Fitting a minibinder to a Leptospira helix-turn-helix protein

This site mixes greasy and aromatic side chains with charges of both signs, so a binder must cover nonpolar surface without stranding polar groups. The target is a DNA-binding helix-turn-helix protein from Leptospira, possibly just one domain, and the binder has 76 residues in two helices. Nothing here is measured: a computational model predicts the structures and scores the changes in binding.

Target: MANKIITIPLTNIDFSSPGKRLRYAVKNILAMNDEDFATSIGKSQNYISYICNDKRPLLDKLAADIEKTHGISGLWLIKGQGSPEVNSSLNENSGTVKKMKKRDYLWNKISNDKAEDTLISFYDEIPLETRSLIYQMIVAVSKNNRST

Starting design: STPRERHLERFIRTYENFDRSYQSDIAELEKDPGDPANRRRIASYRQNLAISAIILRAARIILAALRRARRRRARQ

The two are predicted to dock like this:
């Protein structure tokens, strides 16, 4: 079965062990696949899978690395105490965060392939010796945007 | 200026507006730089600024070429 994001109602979520809490955090809070998550903290996918399946302990050092990297509470991972995420200094419902999220949406909407298409539409006006440089810039933008 | 120049000028202004907004957002987030959520947003926005710098550099080179071509035609 391929890895997929499973939404589980809060009343049915199993938080009984560090492994179960880590599984929830990776899939439901971070929305990452196991390979990307493991790479982000310098571990193999199998190592993370063993922890999520309670075949290996989630050690304090790893919990601290996860908190530093992703903002998931190490205390919550280890002991099940407190909130799953460390609090942002900004209120997520504030006007400031709302503007940031709207800007993120607009940035993603216009920065994908649309910037490439716009610049390419002017290619006929670019001096020949400059075209290779401009093309390399366009490719760099495309590569950076395609991960979303 | 020509319609092509005005189109590219609007495109440039759009990214310049994003740059100013992201720089302002980073300044706000840096009031608590120890917060991991803030660090994630700062890193993301700095990446967006780096992408914008590439786009703007290319766009400005093109705009200069369009302006030179228009000025050459005006001298004829």

Each mutant is made from and compared with the working design, which changes only when a mutant ranks higher. Binder residues are given by position; labels such as S121 always mean target residues.

Q: In helix 1, position 4 hydrogen-bonds to the S121 backbone and salt-bridges D124 and E125; both it and position 8 touch F122. What follows from R to Y at position 4 and L to F at position 8?

A: Predicted affinity falls sharply, and no reliable pose emerges. Lost charge pairing or crowding at F122 could be responsible.

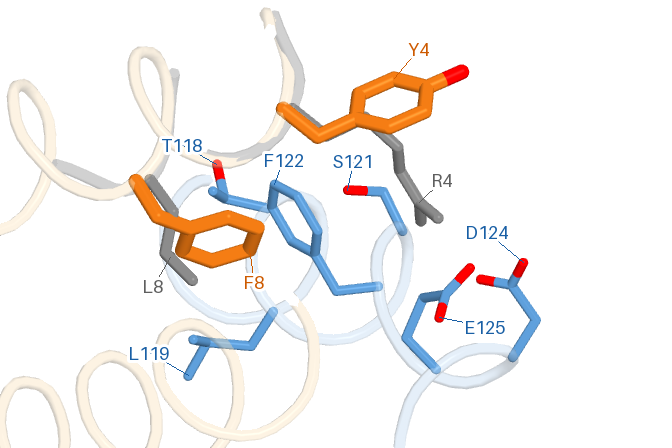
R to Y at position 4 and L to F at position 8 near F122, D124 and E125, with old side chains gray, new ones orange and target residues blue. The close-ups each come from a single predicted structure, whose polar contacts are dashed; the description keeps to bonds found in a majority of the models.

Q: Position 15 contacts W107 and the I110 backbone, while in helix 2, positions 45 and 48 hydrogen-bond to D104 and W107, respectively. How about Y to T at position 15, Y to K at position 45 and N to L at position 48?

A: The mutant ranks far lower, its placement uncertain. Stripping rings and hydrogen-bonding partners from around W107 and D104 may explain it.

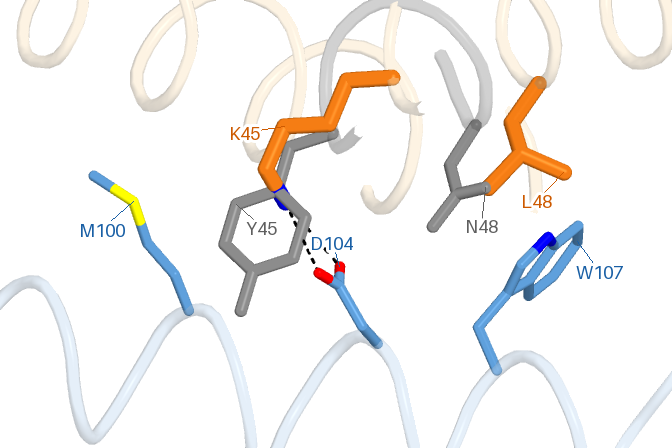
N to L at position 48 and Y to K at position 45, beside D104 and W107.

Q: Position 14 grazes I110, 48 bonds to W107, and 58, in helix 2, meets I134 and M137. What about T to F at position 14, N to W at position 48 and A to L at position 58?

A: The set is predicted to be strongly deleterious, with no trustworthy pose. Every side chain grows, suggesting crowding.

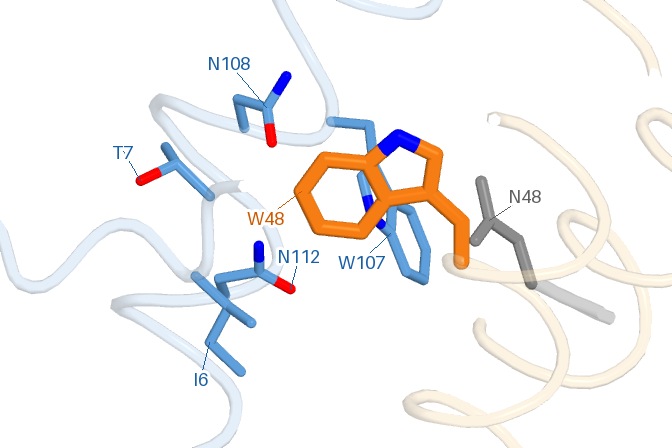
N to W at position 48, near W107 and N108.

Q: Position 15 lies against W107; farther along helix 1, 25 and 29 cover M100, and 25 pairs with R103. What comes of Y to W at position 15, D to E at position 25 and L to M at position 29?

A: Predicted affinity drops steeply, and the model cannot place the binder confidently. These substitutions preserve chemical character, so shape may be the problem.

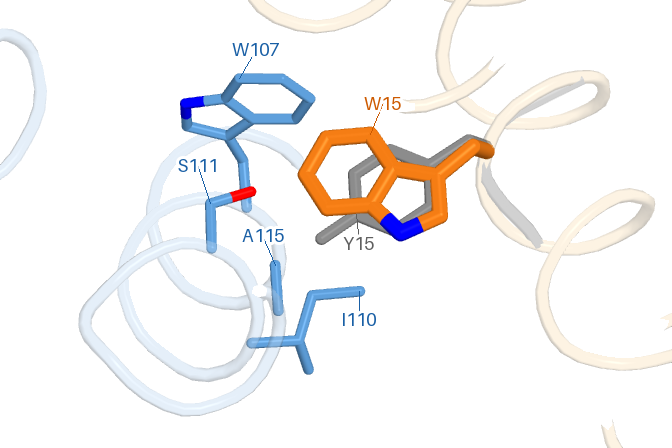
Y to W at position 15, near W107 and I110.

Q: Positions 15 and 51 flank W107 from opposite helices, and 51 also reaches N144. How do Y to I at position 15 and I to W at position 51 fare?

A: They rank lower. Isoleucine retains W107 but loses the I110 backbone bond, and tryptophan trades W107 for V141. Coverage of W107 probably suffers.

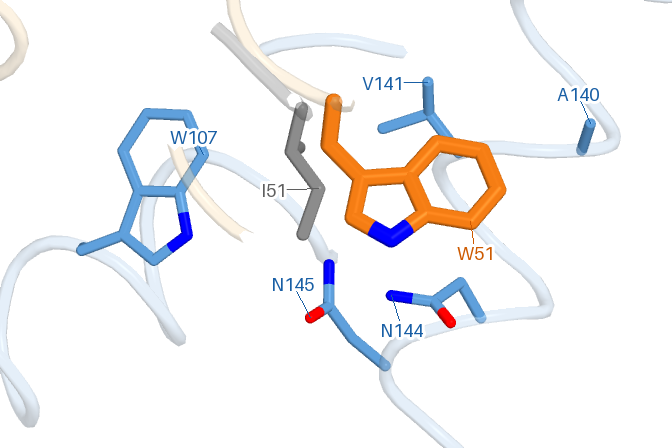
I to W at position 51, among W107, V141 and N144.

Q: Position 4 engages S121, D124 and E125, 7 brushes T118 and F122, and 58 meets I134 and M137. What happens with R to K at position 4, H to K at position 7 and A to N at position 58?

A: Predicted affinity falls. Both lysines touch F122, but position 4 loses S121 and D124, and asparagine gives up its packing. Lysine may not reproduce arginine's branched hydrogen bonding, and an amide probably suits the greasy patch poorly.

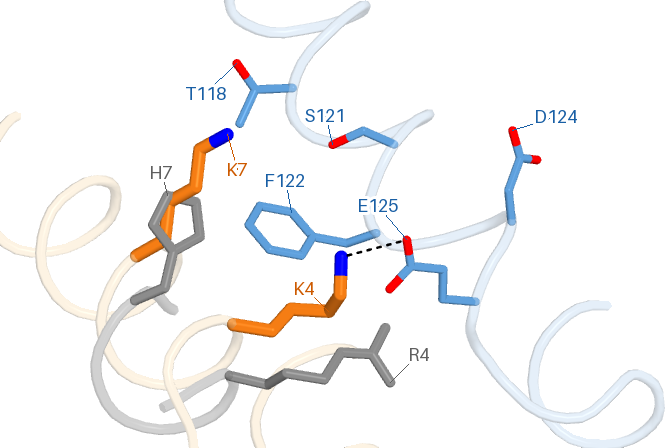
R to K at position 4 and H to K at position 7, near F122, D124 and E125.

Q: Position 21, in helix 1, hydrogen-bonds to R103, and 69, late in helix 2, skims E125. What about S to G at position 21 and A to K at position 69?

A: Predicted affinity rises, and both enter the working design. Glycine hardly touches R103, but lysine salt-bridges E125, plausibly outweighing the lost bond.

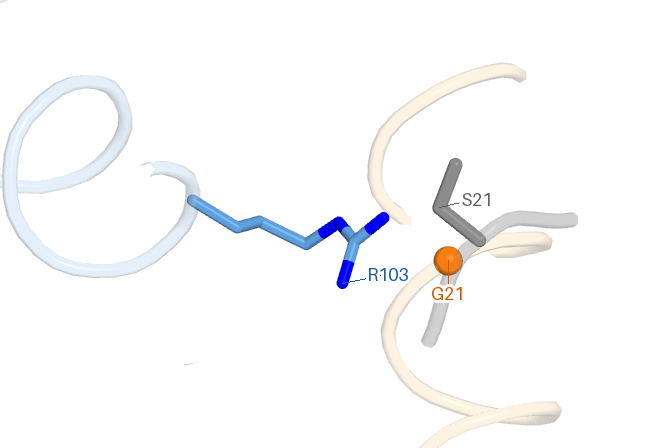
S to G at position 21, beside R103.

Q: Position 4 pairs with D124 and E125, 58 now meets L119 and M137, and 61 rests on I134. What follows from R to I at position 4, A to F at position 58 and I to T at position 61?

A: The mutant ranks much lower. Isoleucine keeps only F122, phenylalanine swaps L119 for I134, and threonine leaves I134. Losing both salt bridges and nonpolar packing is a likely cause.

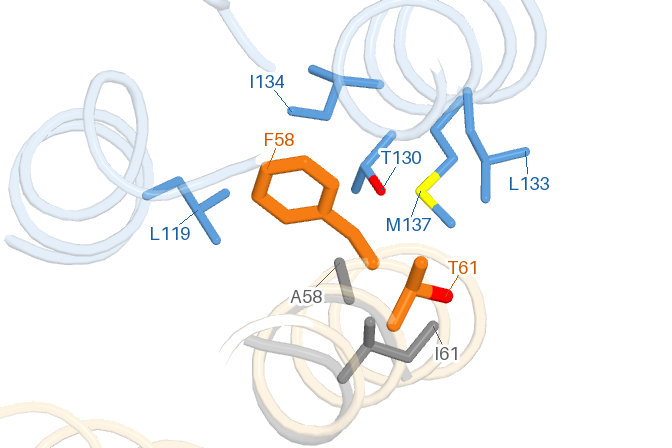
A to F at position 58 and I to T at position 61, near I134 and M137.

Q: Position 22, in helix 1, lies against R103 and W107, and 52, in helix 2, touches W107. What do Y to F at position 22 and S to A at position 52 do?

A: They are predicted to be neutral. Both keep their contacts, suggesting that neither hydroxyl is needed.

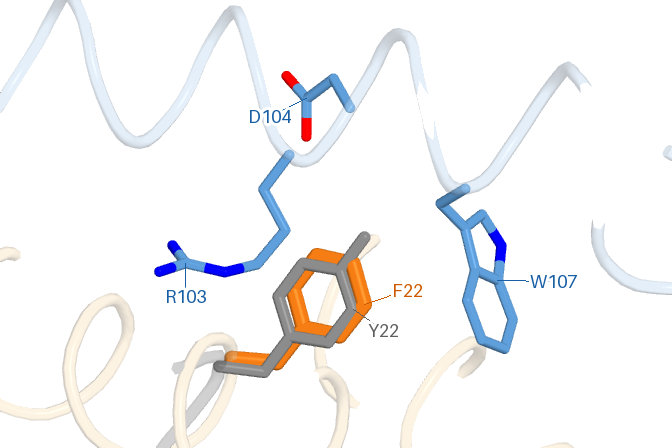
Y to F at position 22, beside R103 and W107.

Q: Position 29 covers M100, and 54, in helix 2, covers M137 and V141. How about L to F at position 29 and I to V at position 54?

A: The pair is predicted to be deleterious. Both retain their partners and phenylalanine adds L90, but position 41 loses its D104 salt bridge, hinting at a shifted fit.

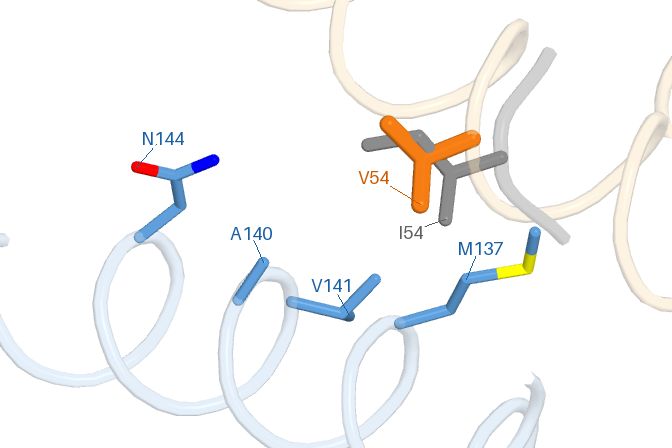
I to V at position 54, near M137 and V141.

Q: Position 4 pairs with D124 and E125, 11 sits against A115, T118 and L119, and 41 pairs with D104. What comes of R to I at position 4, F to Y at position 11 and R to A at position 41?

A: Predicted affinity plunges, leaving no dependable pose. Removing arginines from two acidic patches may be the cause.

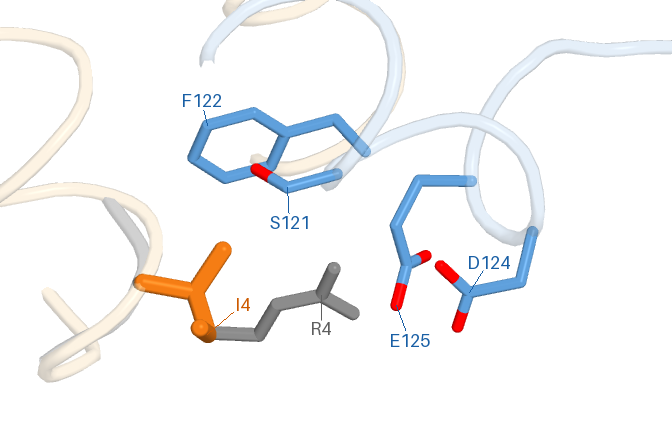
R to I at position 4, near D124 and E125.

Q: Position 22 meets R103 and W107, while 28, late in helix 1, touches T96 and M100. What about Y to Q at position 22 and E to P at position 28?

A: This mutant ranks far lower. Glutamine loses W107, while proline makes no lasting contact and may distort the helix.

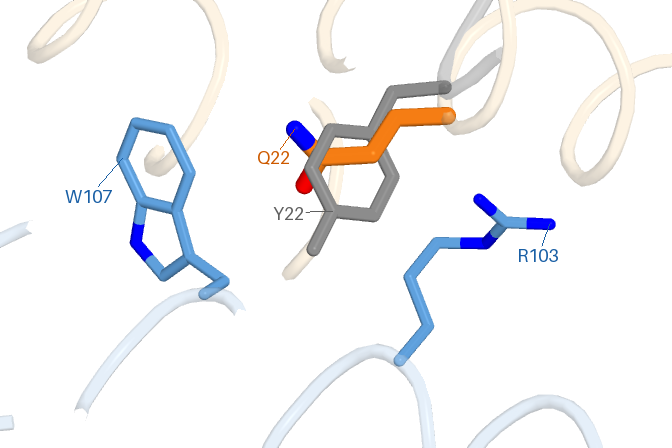
Y to Q at position 22, beside R103 and W107.

Q: The ring at position 11 covers A115, T118 and L119, and that at 22 covers R103 and W107. How do F to L at position 11 and Y to T at position 22 fare?

A: Predicted affinity declines. Leucine only skims its partners and threonine only skims R103, so the smaller side chains apparently fall short.

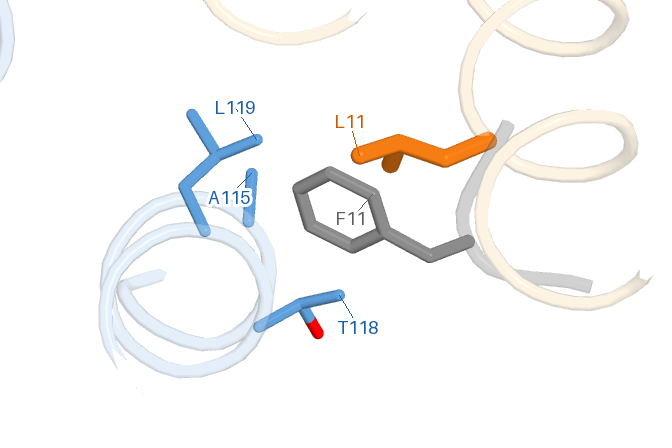
F to L at position 11, near A115, T118 and L119.

Q: Loop position 32 brushes S89, and 59, in helix 2, brushes L119. What happens with D to E at position 32 and A to L at position 59?

A: The mutant ranks lower. Glutamate loses touch, and leucine reaches L119, perhaps displacing position 11, which leaves it. Positions 41 and 45 also lose their bonds to D104.

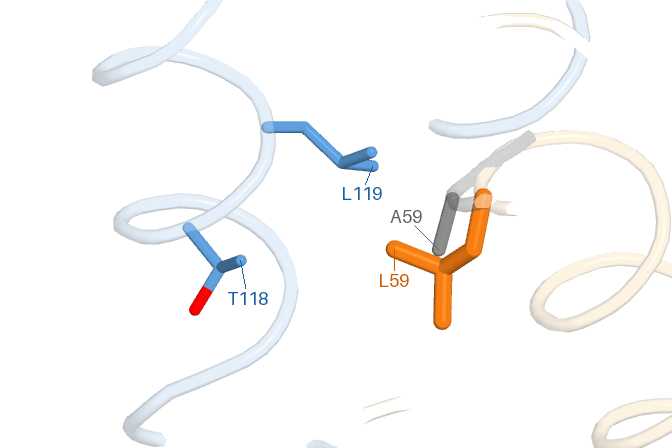
A to L at position 59, beside T118 and L119.

Q: Position 4 pairs with D124 and E125, 25 pairs with R103, and 59 grazes L119. What follows from R to N at position 4, D to Y at position 25 and A to I at position 59?

A: They are predicted to be highly deleterious, and the pose is unresolved. Removing complementary charges at both ends of helix 1 could explain this.

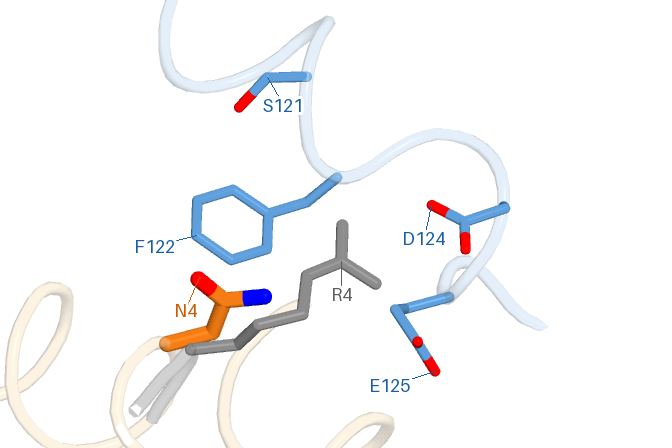
R to N at position 4, near D124 and E125.

Q: In helix 2, positions 36 and 37 now lack steady contacts, and 47 skims N144. How about P to I at position 36, A to F at position 37 and Q to N at position 47?

A: Predicted affinity holds about level. Only phenylalanine gains real packing, against V86 and S88, and this loop edge seems to offer little.

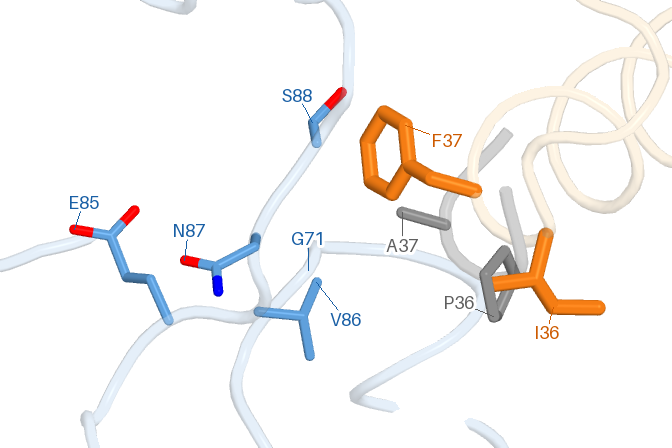
A to F at position 37 and P to I at position 36, near V86 and S88.

Q: Position 15 rests on W107, while in the loop 32 brushes S89 and 35 contacts S88 and S89. What comes of Y to H at position 15, D to F at position 32 and D to E at position 35?

A: The ranking is essentially unchanged. Histidine trades W107 for an S111 hydrogen bond, phenylalanine covers S89 and L90, and glutamate loses the S89 backbone bond. Gains and losses may cancel.

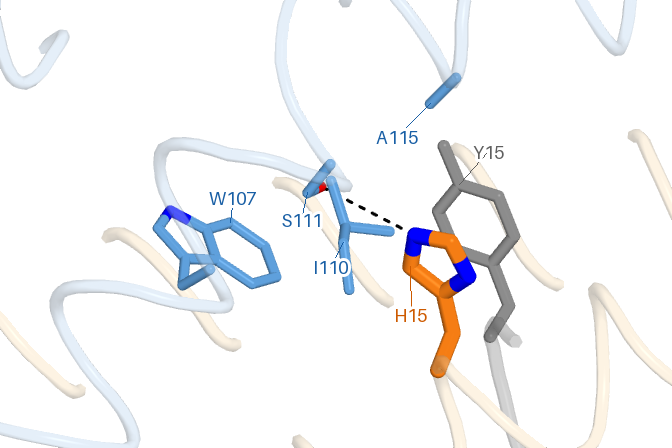
Y to H at position 15, near W107 and S111.

Q: Position 15 touches W107, 51 touches W107 and N144, and 65, in helix 2, touches P127. What about Y to F at position 15, I to V at position 51 and A to H at position 65?

A: The set is predicted to be beneficial and joins the working design. Phenylalanine adds I110, S111 and A115, valine meets W107 and V141, and histidine adds I126 and a hydrogen bond to the E125 backbone. Fuller packing probably helps, though no substitution can be credited alone.

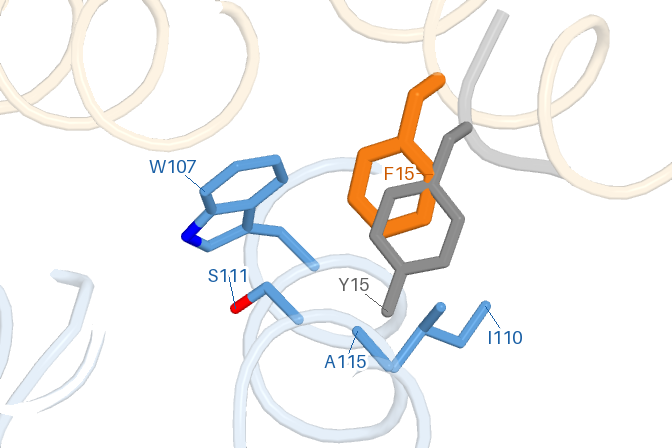
Y to F at position 15, among W107, I110, S111 and A115.

Q: Position 4 pairs with D124 and E125, and 62, in helix 2, nestles among L119, F122, I126 and I134. How do R to V at position 4 and I to F at position 62 fare?

A: Predicted affinity falls heavily, with no credible pose. Valine cannot form salt bridges, and phenylalanine may overfill the pocket.

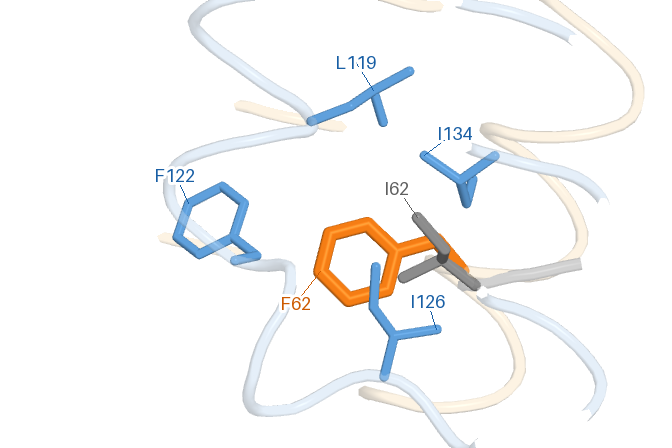
I to F at position 62, among L119, F122, I126 and I134.

The best design ranks far higher than the start and has a confidently predicted interface. It carries F at binder position 15, G at 21, V at 51, H at 65 and K at 69.

Final design: STPRERHLERFIRTFENFDRGYQSDIAELEKDPGDPANRRRIASYRQNLAVSAIILRAARIILAHLRRKRRRRARQ

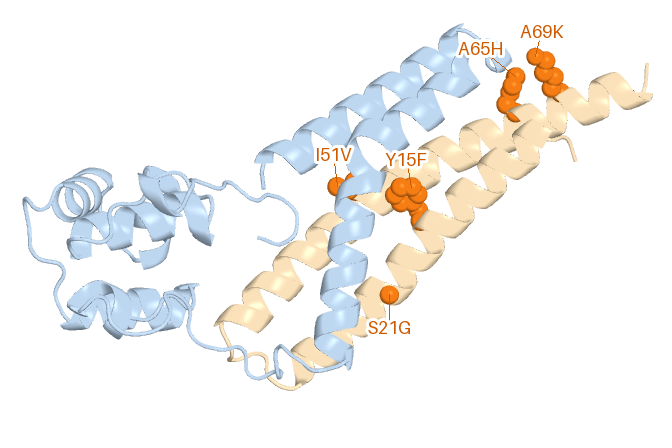
The final complex, target pale blue and binder pale orange, with changed side chains as orange spheres.

The predictions favor aromatic rings at binder positions 11, 15, 18 and 22, along the target stretch from R103 to L119, with N at 48 bonding to W107. In helix 2 they favor aliphatic side chains at 51, 54, 61 and 62, and a small A at 58, facing the patch around I134, M137 and V141. Polar partners surround this core: R at 4, H at 65 and K at 69 near D124 and E125, D at 25 for R103, and R at 41 and Y at 45 for D104.

They disfavor replacing R at 4, removing the ring at 22, enlarging 58 or 59, and putting proline late in helix 1. Because substitutions always come in groups, each preference remains an inference.